Mutating a nanobody against ribosomal protein bS6

A binder for this face of the bacterial small ribosomal subunit protein bS6 had to cover exposed hydrophobic side chains on a beta sheet and an adjoining loop, while accommodating the charged groups among them. All structures and binding outcomes here were computed, not measured.

The target sequence: MNKYEIMFIVKPDVEEDARNAIIENFKKVLTNTEGTVDNVNEWGLRDLAYEIKDYTKGYYVVLDTTTTPANIAEFERLSRINANMLRHLTLRRD

The starting nanobody: QVQLVESGGGLVQVGGSLRLSCVVSGSKYSLIQIGWYRQAPGKRREMVADIMGYIYPKYAGSVKGRFTISRDNAKKTSYLQMNNVKPEDTGVYYCRLLQKGDYWGQGTQVTVSS

Folding the sequences together gives this model.
Amino acid sequence: MNKYEIMFIVKPDVEEDARNAIIENFKKVLTNTEGTVDNVNEWGLRDLAYEIKDYTKGYYVVLDTTTTPANIAEFERLSRINANMLRHLTLRRD
Amino acid sequence: QVQLVESGGGLVQVGGSLRLSCVVSGSKYSLIQIGWYRQAPGKRREMVADIMGYIYPKYAGSVKGRFTISRDNAKKTSYLQMNNVKPEDTGVYYCRLLQKGDYWGQGTQVTVSS
């Protein structure tokens, strides 16, 4: 397993309950079979540095995770197809 | 705590090049989102370049093709390479780090002369 820092940005008009469900689902994906989510940092609603999909704001979440490349690939796949996501990125730590 | 210190500003001739640096101290996170802004006299501060991770560089239209943003996470440093500078590039350049907080440097003056 490897250590990763993940950031994703949720559309600002997503309600808190739906946003929490997104976060919990990603935690389940990142811990599938093995792995841990070591930290969840909700940075909250922030102005974007530039407009994304006609939004000027986004809800930022940063995860620290120790997990498998397979779990990372599934997280990225789900993030690409999630209509409530503005951006996501994964950075391997070491 | 978190501090950002810009350097590399100064006088540069039209068509010349300059590299700005922004050193970040006091942060335990990677430089996930770091950007460069500028403020010309009498104008509002505007985004020049922003990089989210290593994947999503974004540039203001007025600098696209001329400026390049980069970062070195090991050195906790961001660079703004300014090429083919124009008089409208004159201003104070600031780096910005978006992490748990929103942090700005003190600024570095760039003056483009003919």
């Amino acid at each position: 397993m490897n250590k990763y820092e993940i950031m994703f940005i949720v559309k600002p008009d997503v309600e808190e309950d739906a946003r929490n469900a997104i976060i919990e689902n990603f935690k389940k994906v990142l811990t599938n079979t093995e792995g841990t989510v070591d930290n969840v940092n909700e940075w909250g609603l922030r102005d974007l540095a530039y407009e994304i999909k006609d939004y000027t704001k986004g809800y930022y979440v940063v995860l620290d995770t120790t997990t498998t490349p397979a779990n990372i690939a599934e997280f990225e796949r789900l993030s690409r197809i999630n209509a409530n996501m503005l951006r996501h990125l994964t950075l391997r730590r070491d | 705590q978190v501090q950002l210190v810009e350097s590399g500003g100064g006088l540069v001739q039209v068509g010349g090049s300059l590299r700005l640096s922004c050193v970040v101290s006091g942060s335990k996170y990677s430089l996930i989102q770091i950007g460069w802004y500028r403020q010309a006299p009498g104008k509002r501060r505007e985004m020049v370049a922003d990089i989210m991770g290593y994947i999503y560089p974004k540039y203001a239209g007025s600098v696209k093709g001329r400026f390049t943003i980069s970062r070195d996470n090991a050195k906790k440093t961001s660079y703004l390479q300014m090429n083919n500078v124009k008089p409208e590039d004159t201003g104070v350049y600031y780096c910005r780090l978006l992490q748990k907080g929103d942090y700005w440097g003190q600024g570095t003056q760039v003056t483009v002369s003919s």

Numbering is sequential along each chain and follows no antibody scheme. In the starting model, the binder's Ile32 and Met52 covered a patch around target Met7, CDR2 reached target Tyr50 and Arg87, and CDR3 lay against target Trp43, Arg46 and Tyr60. Each round mutated the best design so far, the template, and was compared with it.

In round 1, glutamine in place of Tyr56 was predicted to bind worse. This CDR2 tyrosine had rested against target Arg87 and hydrogen-bonded to the backbone of target His88. The mutant could not be placed reliably, perhaps because glutamine lacked the ring's surface and reach.

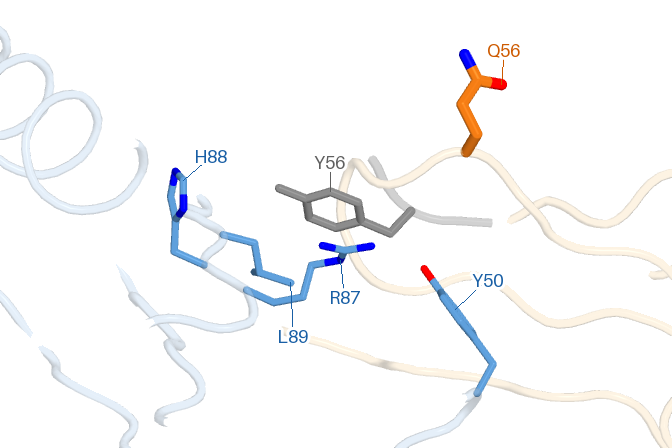
Glutamine (orange) in place of Tyr56 (gray), with target Tyr50, Arg87, His88 and Leu89 in blue. Dashes in these pictures mark polar contacts in a single prediction; some don't hold up in repeat predictions, and the text doesn't count them.

Round 2 put histidine in place of Lys58, and predicted affinity rose sharply. Both CDR2 side chains met target Tyr50, but a compact ring may have fitted that aromatic surface better than a flexible, charged chain. Elsewhere, binder Ile32 gained target Leu91, and binder Met52 lost target Arg87. This became the template.

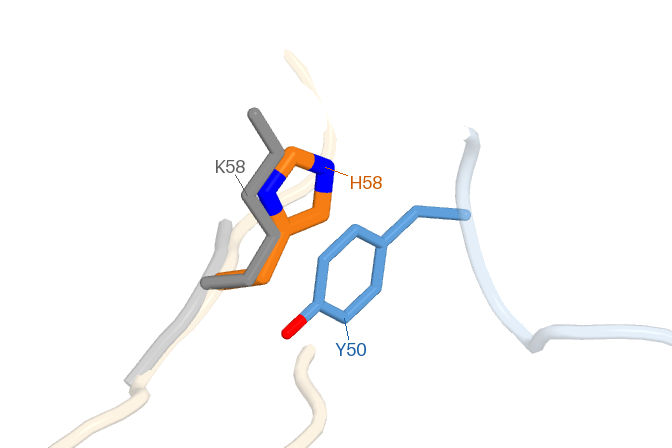
Histidine in place of Lys58, beside target Tyr50.

Aspartate in place of Tyr54 came out ahead in the prediction in round 3. The CDR2 tyrosine had touched target Leu91, whereas aspartate had no stable partner, and binder Ile32 exchanged target Leu89 and Leu91 for Val62. These contacts did not explain the gain. The mutation was carried forward.

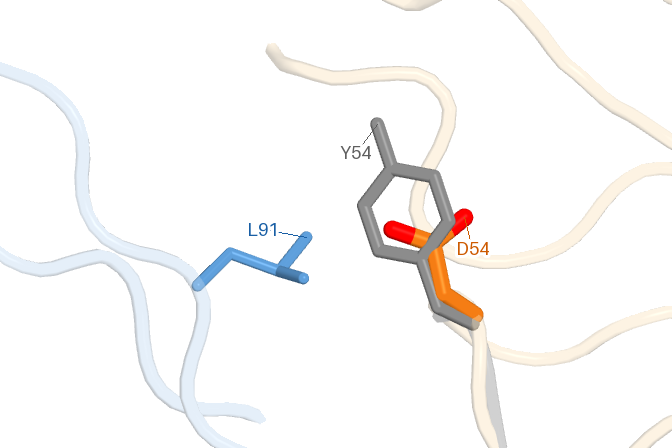
Aspartate in place of Tyr54, with target Leu91.

Round 4 combined arginine in place of Ser30, valine in place of Ile55, glycine in place of His58 and arginine in place of Lys100, and was predicted to bind far worse. No dependable complex emerged. The mutations removed both the serine hydroxyl bonded to target Glu5 and the ring against target Tyr50, but none could be blamed individually.

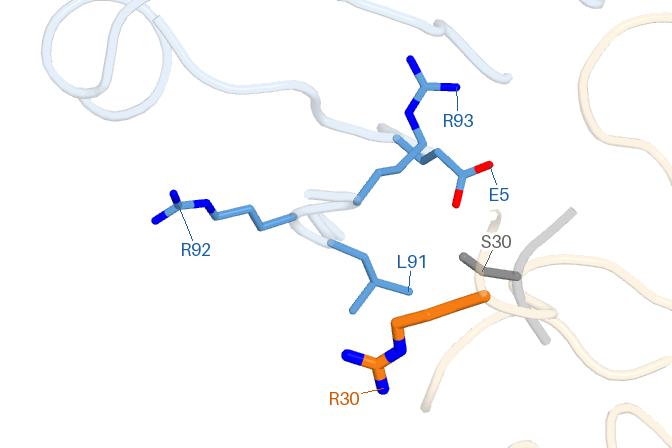
Arginine in place of Ser30, with target Glu5, Leu91, Arg92 and Arg93.

With tyrosine in place of Gln99 in round 5, predicted affinity fell. This CDR3 position still met target Trp43 but lost its backbone hydrogen bond to target Arg46, and binder Ser30 lost its backbone bond to target Glu5. The larger ring may have displaced the backbone, at a cost not repaid by binder Ile32 regaining target Leu89.

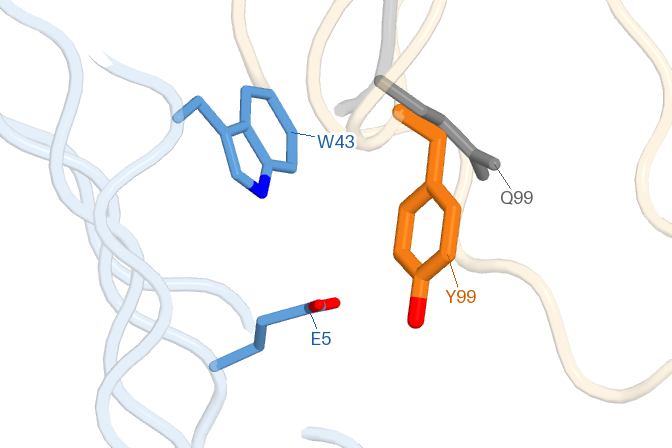
Tyrosine in place of Gln99, with target Glu5 and Trp43.

Round 6 combined leucine in place of Ile32, glutamate in place of Gln33, glycine in place of Lys100 and threonine in place of Asp102, and was predicted to bind better. In CDR1, Leu32 kept target Met7, Trp43 and Val62 and added Leu91, while Glu33 preserved the hydrogen bond to target Tyr60. In CDR3, Gly100 gave up target Trp43 but retained the backbone bond to target Arg46, which binder Thr102 only grazed.

Binder Met52 also regained target Arg87 and binder Leu98 reached target Trp43, although binder Gln99 lost its backbone bond. Fuller hydrophobic coverage was a plausible cause, but no mutation was tested alone. All four entered the template.

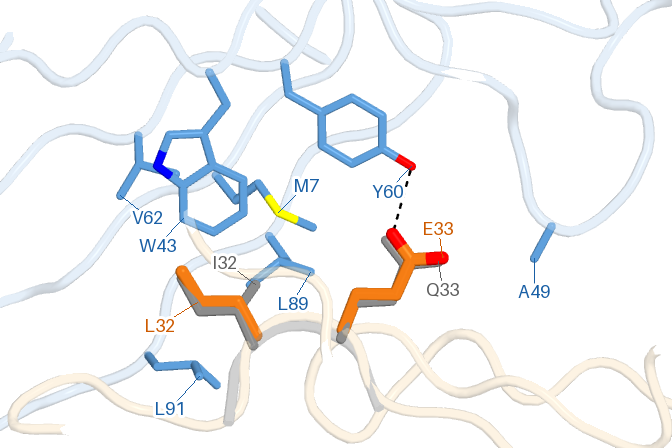
Leucine in place of Ile32 and glutamate in place of Gln33, with target Met7, Trp43, Tyr60, Val62 and Leu91.

Tryptophan in place of Asp50 came out far behind in the prediction in round 7. Either CDR2 residue contacted target Ala49 and Tyr50, but the surroundings shifted. CDR1 gained contacts, while binder Met52 lost target Met7 and binder Leu98 lost target Trp43. The bulky indole may have levered those side chains off the sheet.

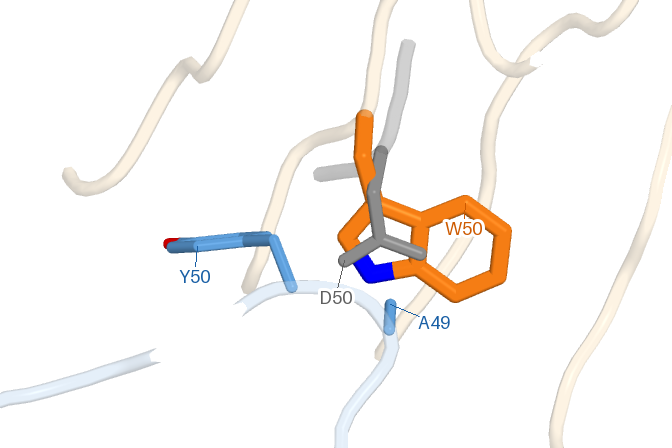
Tryptophan in place of Asp50, with target Ala49 and Tyr50.

Round 8 brought alanine in place of Ser30, valine in place of Ile55, tryptophan in place of Tyr56 and isoleucine in place of Leu98, and predicted affinity fell steeply. Ala30 lost the side-chain bond to target Glu5, and Val55 lost marginal contacts. Trp56 stayed against target Arg87 without bonding to target His88, and Ile98 no longer reached target Arg46. Any of these losses could have contributed.

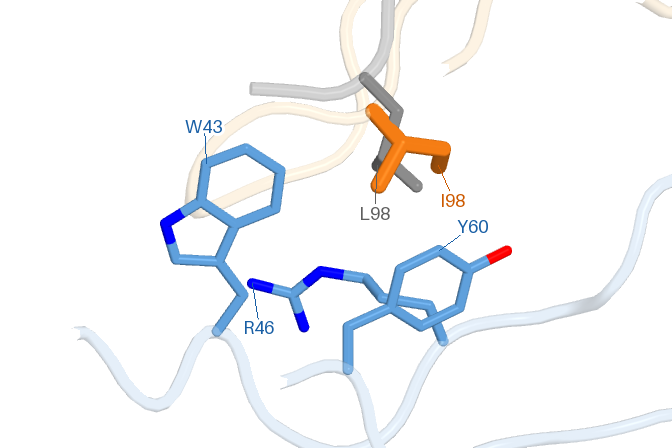
Isoleucine in place of Leu98, with target Trp43, Arg46 and Tyr60.

In round 9, glutamine in place of Gly53 was predicted to bind much worse. The CDR2 glycine had just brushed target Leu89 and Leu91, and the mutant had no trustworthy placement. There may have been no room for a side chain, or the loop may have needed glycine's backbone freedom.

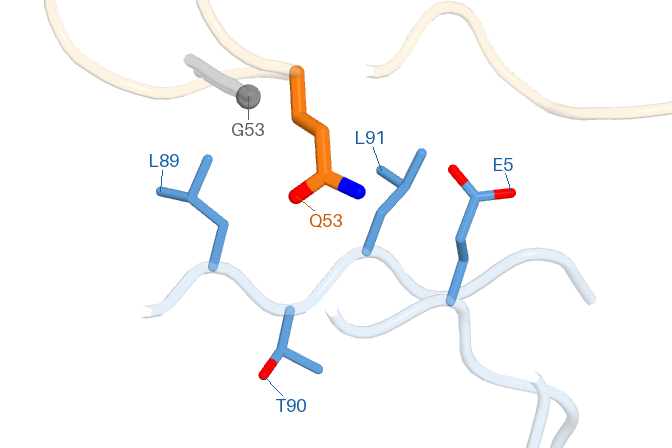
Glutamine in place of Gly53, with target Glu5, Leu89, Thr90 and Leu91.

Serine in place of Tyr56 left round 10 far behind in the prediction. Serine kept a hydroxyl but made no lasting contact, presumably being too short to reach the target's His88 backbone or cover its Arg87. As with glutamine, polarity alone seemed no substitute for a hydroxyl held out on a ring.

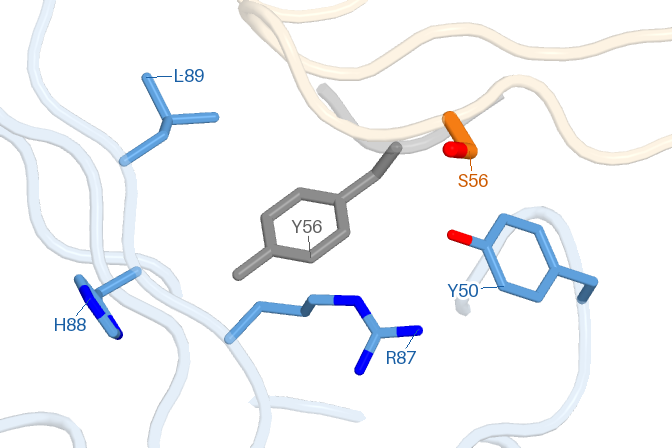
Serine in place of Tyr56, with target Tyr50, Arg87, His88 and Leu89.

Round 11 put glycine in place of Ser30, and predicted affinity fell. The backbone hydrogen bond to target Glu5 survived, but the side-chain bond vanished, as it had with alanine. Binder Tyr29 gained target Val62, apparently too little to replace a hydroxyl donating to a carboxylate.

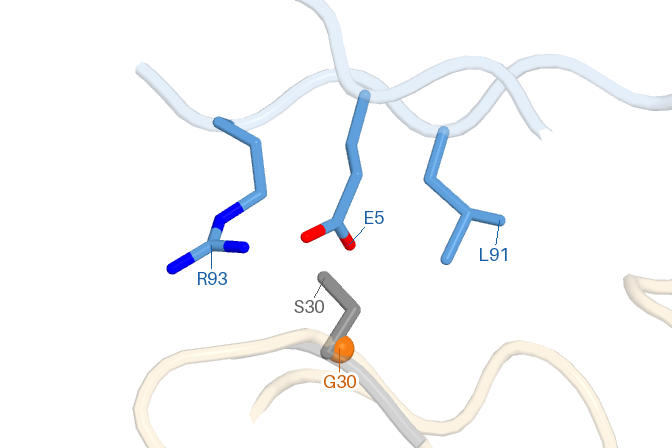
Glycine in place of Ser30, with target Glu5, Leu91 and Arg93.

With asparagine in place of Arg96, the round 12 design was predicted to bind far worse. The arginine had only skimmed target Ala49, so direct contact did not explain why the mutant lacked a reliable complex. It may have supported CDR3 or balanced nearby acidic groups.

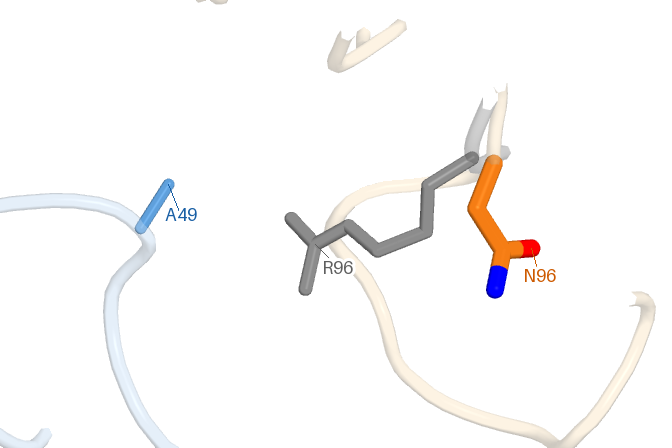
Asparagine in place of Arg96, laid onto the earlier design's pose, with target Ala49.

Round 13 combined phenylalanine in place of Ser30, tyrosine in place of Asp50, glutamate in place of Arg96 and methionine in place of Gln99, and came out far behind in the prediction. Its binding geometry was uncertain. The missing hydroxyl at target Glu5, added bulk by target Tyr50 and the charge reversal were all possible causes.

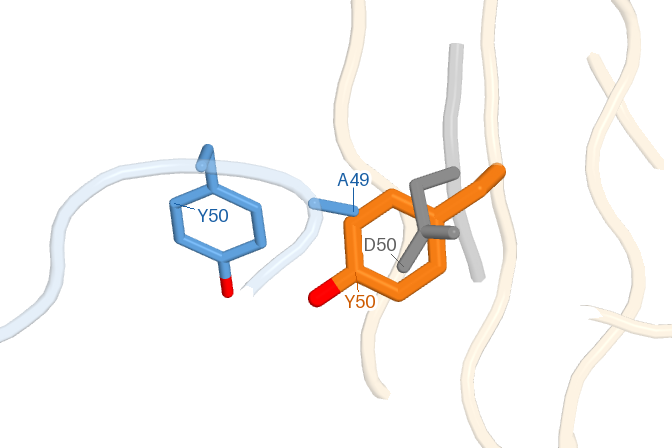
Tyrosine in place of Asp50, with target Ala49 and Tyr50.

When round 14 put aspartate in place of Glu33, predicted affinity fell sharply. Glutamate had hydrogen-bonded to target Tyr60, and the mutant could not be positioned with confidence. Since the equally long glutamine had also made that bond, reach appeared to matter more than charge.

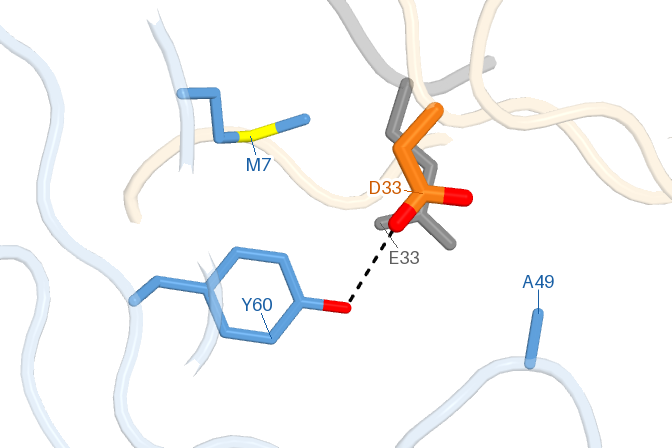
Aspartate in place of Glu33, with target Met7, Ala49 and Tyr60.

Tryptophan in place of Leu98 was predicted to bind much worse in round 15. Leucine had nestled among target Trp43, Arg46 and Tyr60. The mutant gave no convincing complex, suggesting that an indole overfilled this space.

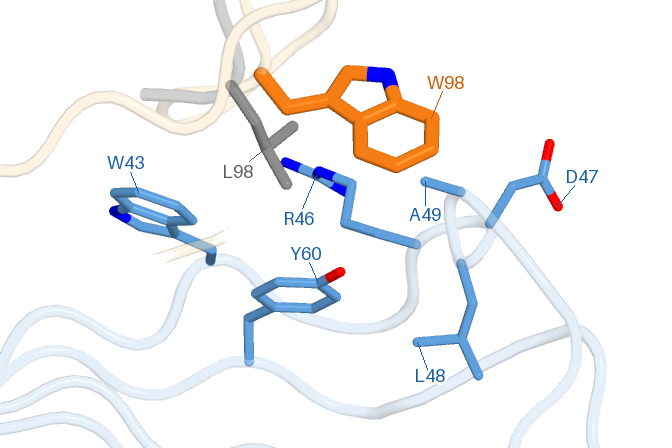
Tryptophan in place of Leu98, with target Trp43, Arg46 and Tyr60.

In round 16, tryptophan in place of His58 came out behind in the prediction. Contact with target Tyr50 persisted, and the binder's framework Met47 reached target Ala49 and Tyr50. However, binder Leu32, Asp50 and Met52 lost target Leu91, Ala49 and Met7, respectively. The larger ring may have shifted how the nanobody sat.

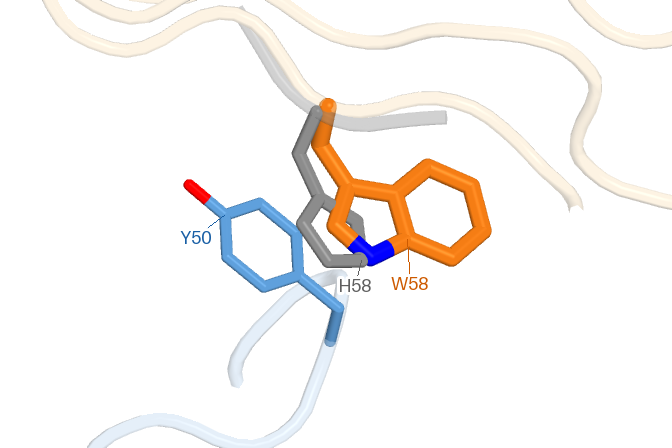
Tryptophan in place of His58, beside target Tyr50.

Round 17 put phenylalanine in place of Leu98, and predicted affinity fell steeply. As with tryptophan, no reliable arrangement replaced leucine's fit among target Trp43, Arg46 and Tyr60. Shape apparently mattered here as well as hydrophobicity.

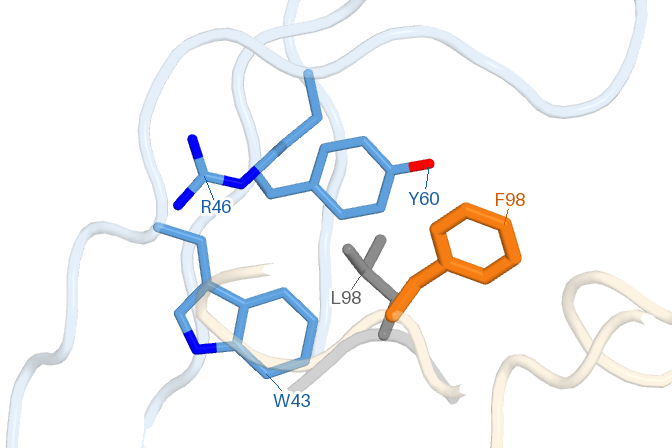
Phenylalanine in place of Leu98, with target Trp43, Arg46 and Tyr60.

The best design was the round 6 template, predicted to bind far better than the start, with a confidently modelled interface. Its new residues were Leu32, Glu33, Asp54, His58, Gly100 and Thr102.

The final sequence: QVQLVESGGGLVQVGGSLRLSCVVSGSKYSLLEIGWYRQAPGKRREMVADIMGDIYPHYAGSVKGRFTISRDNAKKTSYLQMNNVKPEDTGVYYCRLLQGGTYWGQGTQVTVSS

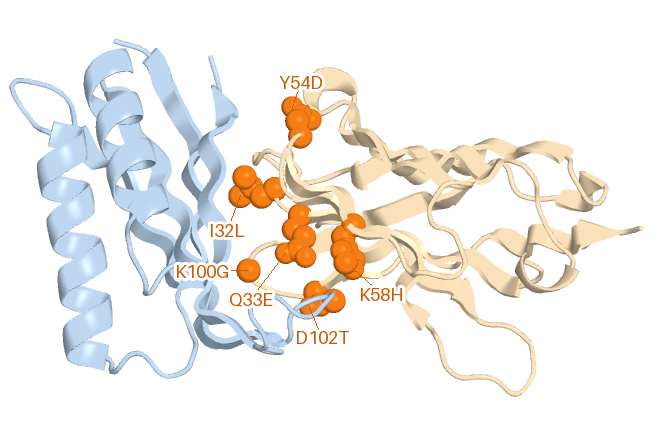
The final complex, with the target in pale blue, the binder in pale orange and side chains that differ from the start as orange spheres.

Overall, the predictions favored medium-sized hydrophobic side chains over the sheet: binder Leu32 and Met52 around target Met7, and binder Leu98 among target Trp43, Arg46 and Tyr60. At target Tyr50, they favored the binder's compact Asp50 and His58, the latter giving the largest gain. The preferred polar contacts ran from binder Ser30 to target Glu5, binder Glu33 to target Tyr60, binder Tyr56 to the target's His88 backbone, and the binder's Gly100 backbone to target Arg46.

The predictions also favored keeping binder Gly53 and Arg96 despite their scant contact, and aspartate over tyrosine at binder position 54. They went against shortening or removing the hydrogen-bonding side chains, and against large aromatics at binder positions 50, 58, 98 and 99, even beside the target's own aromatic rings.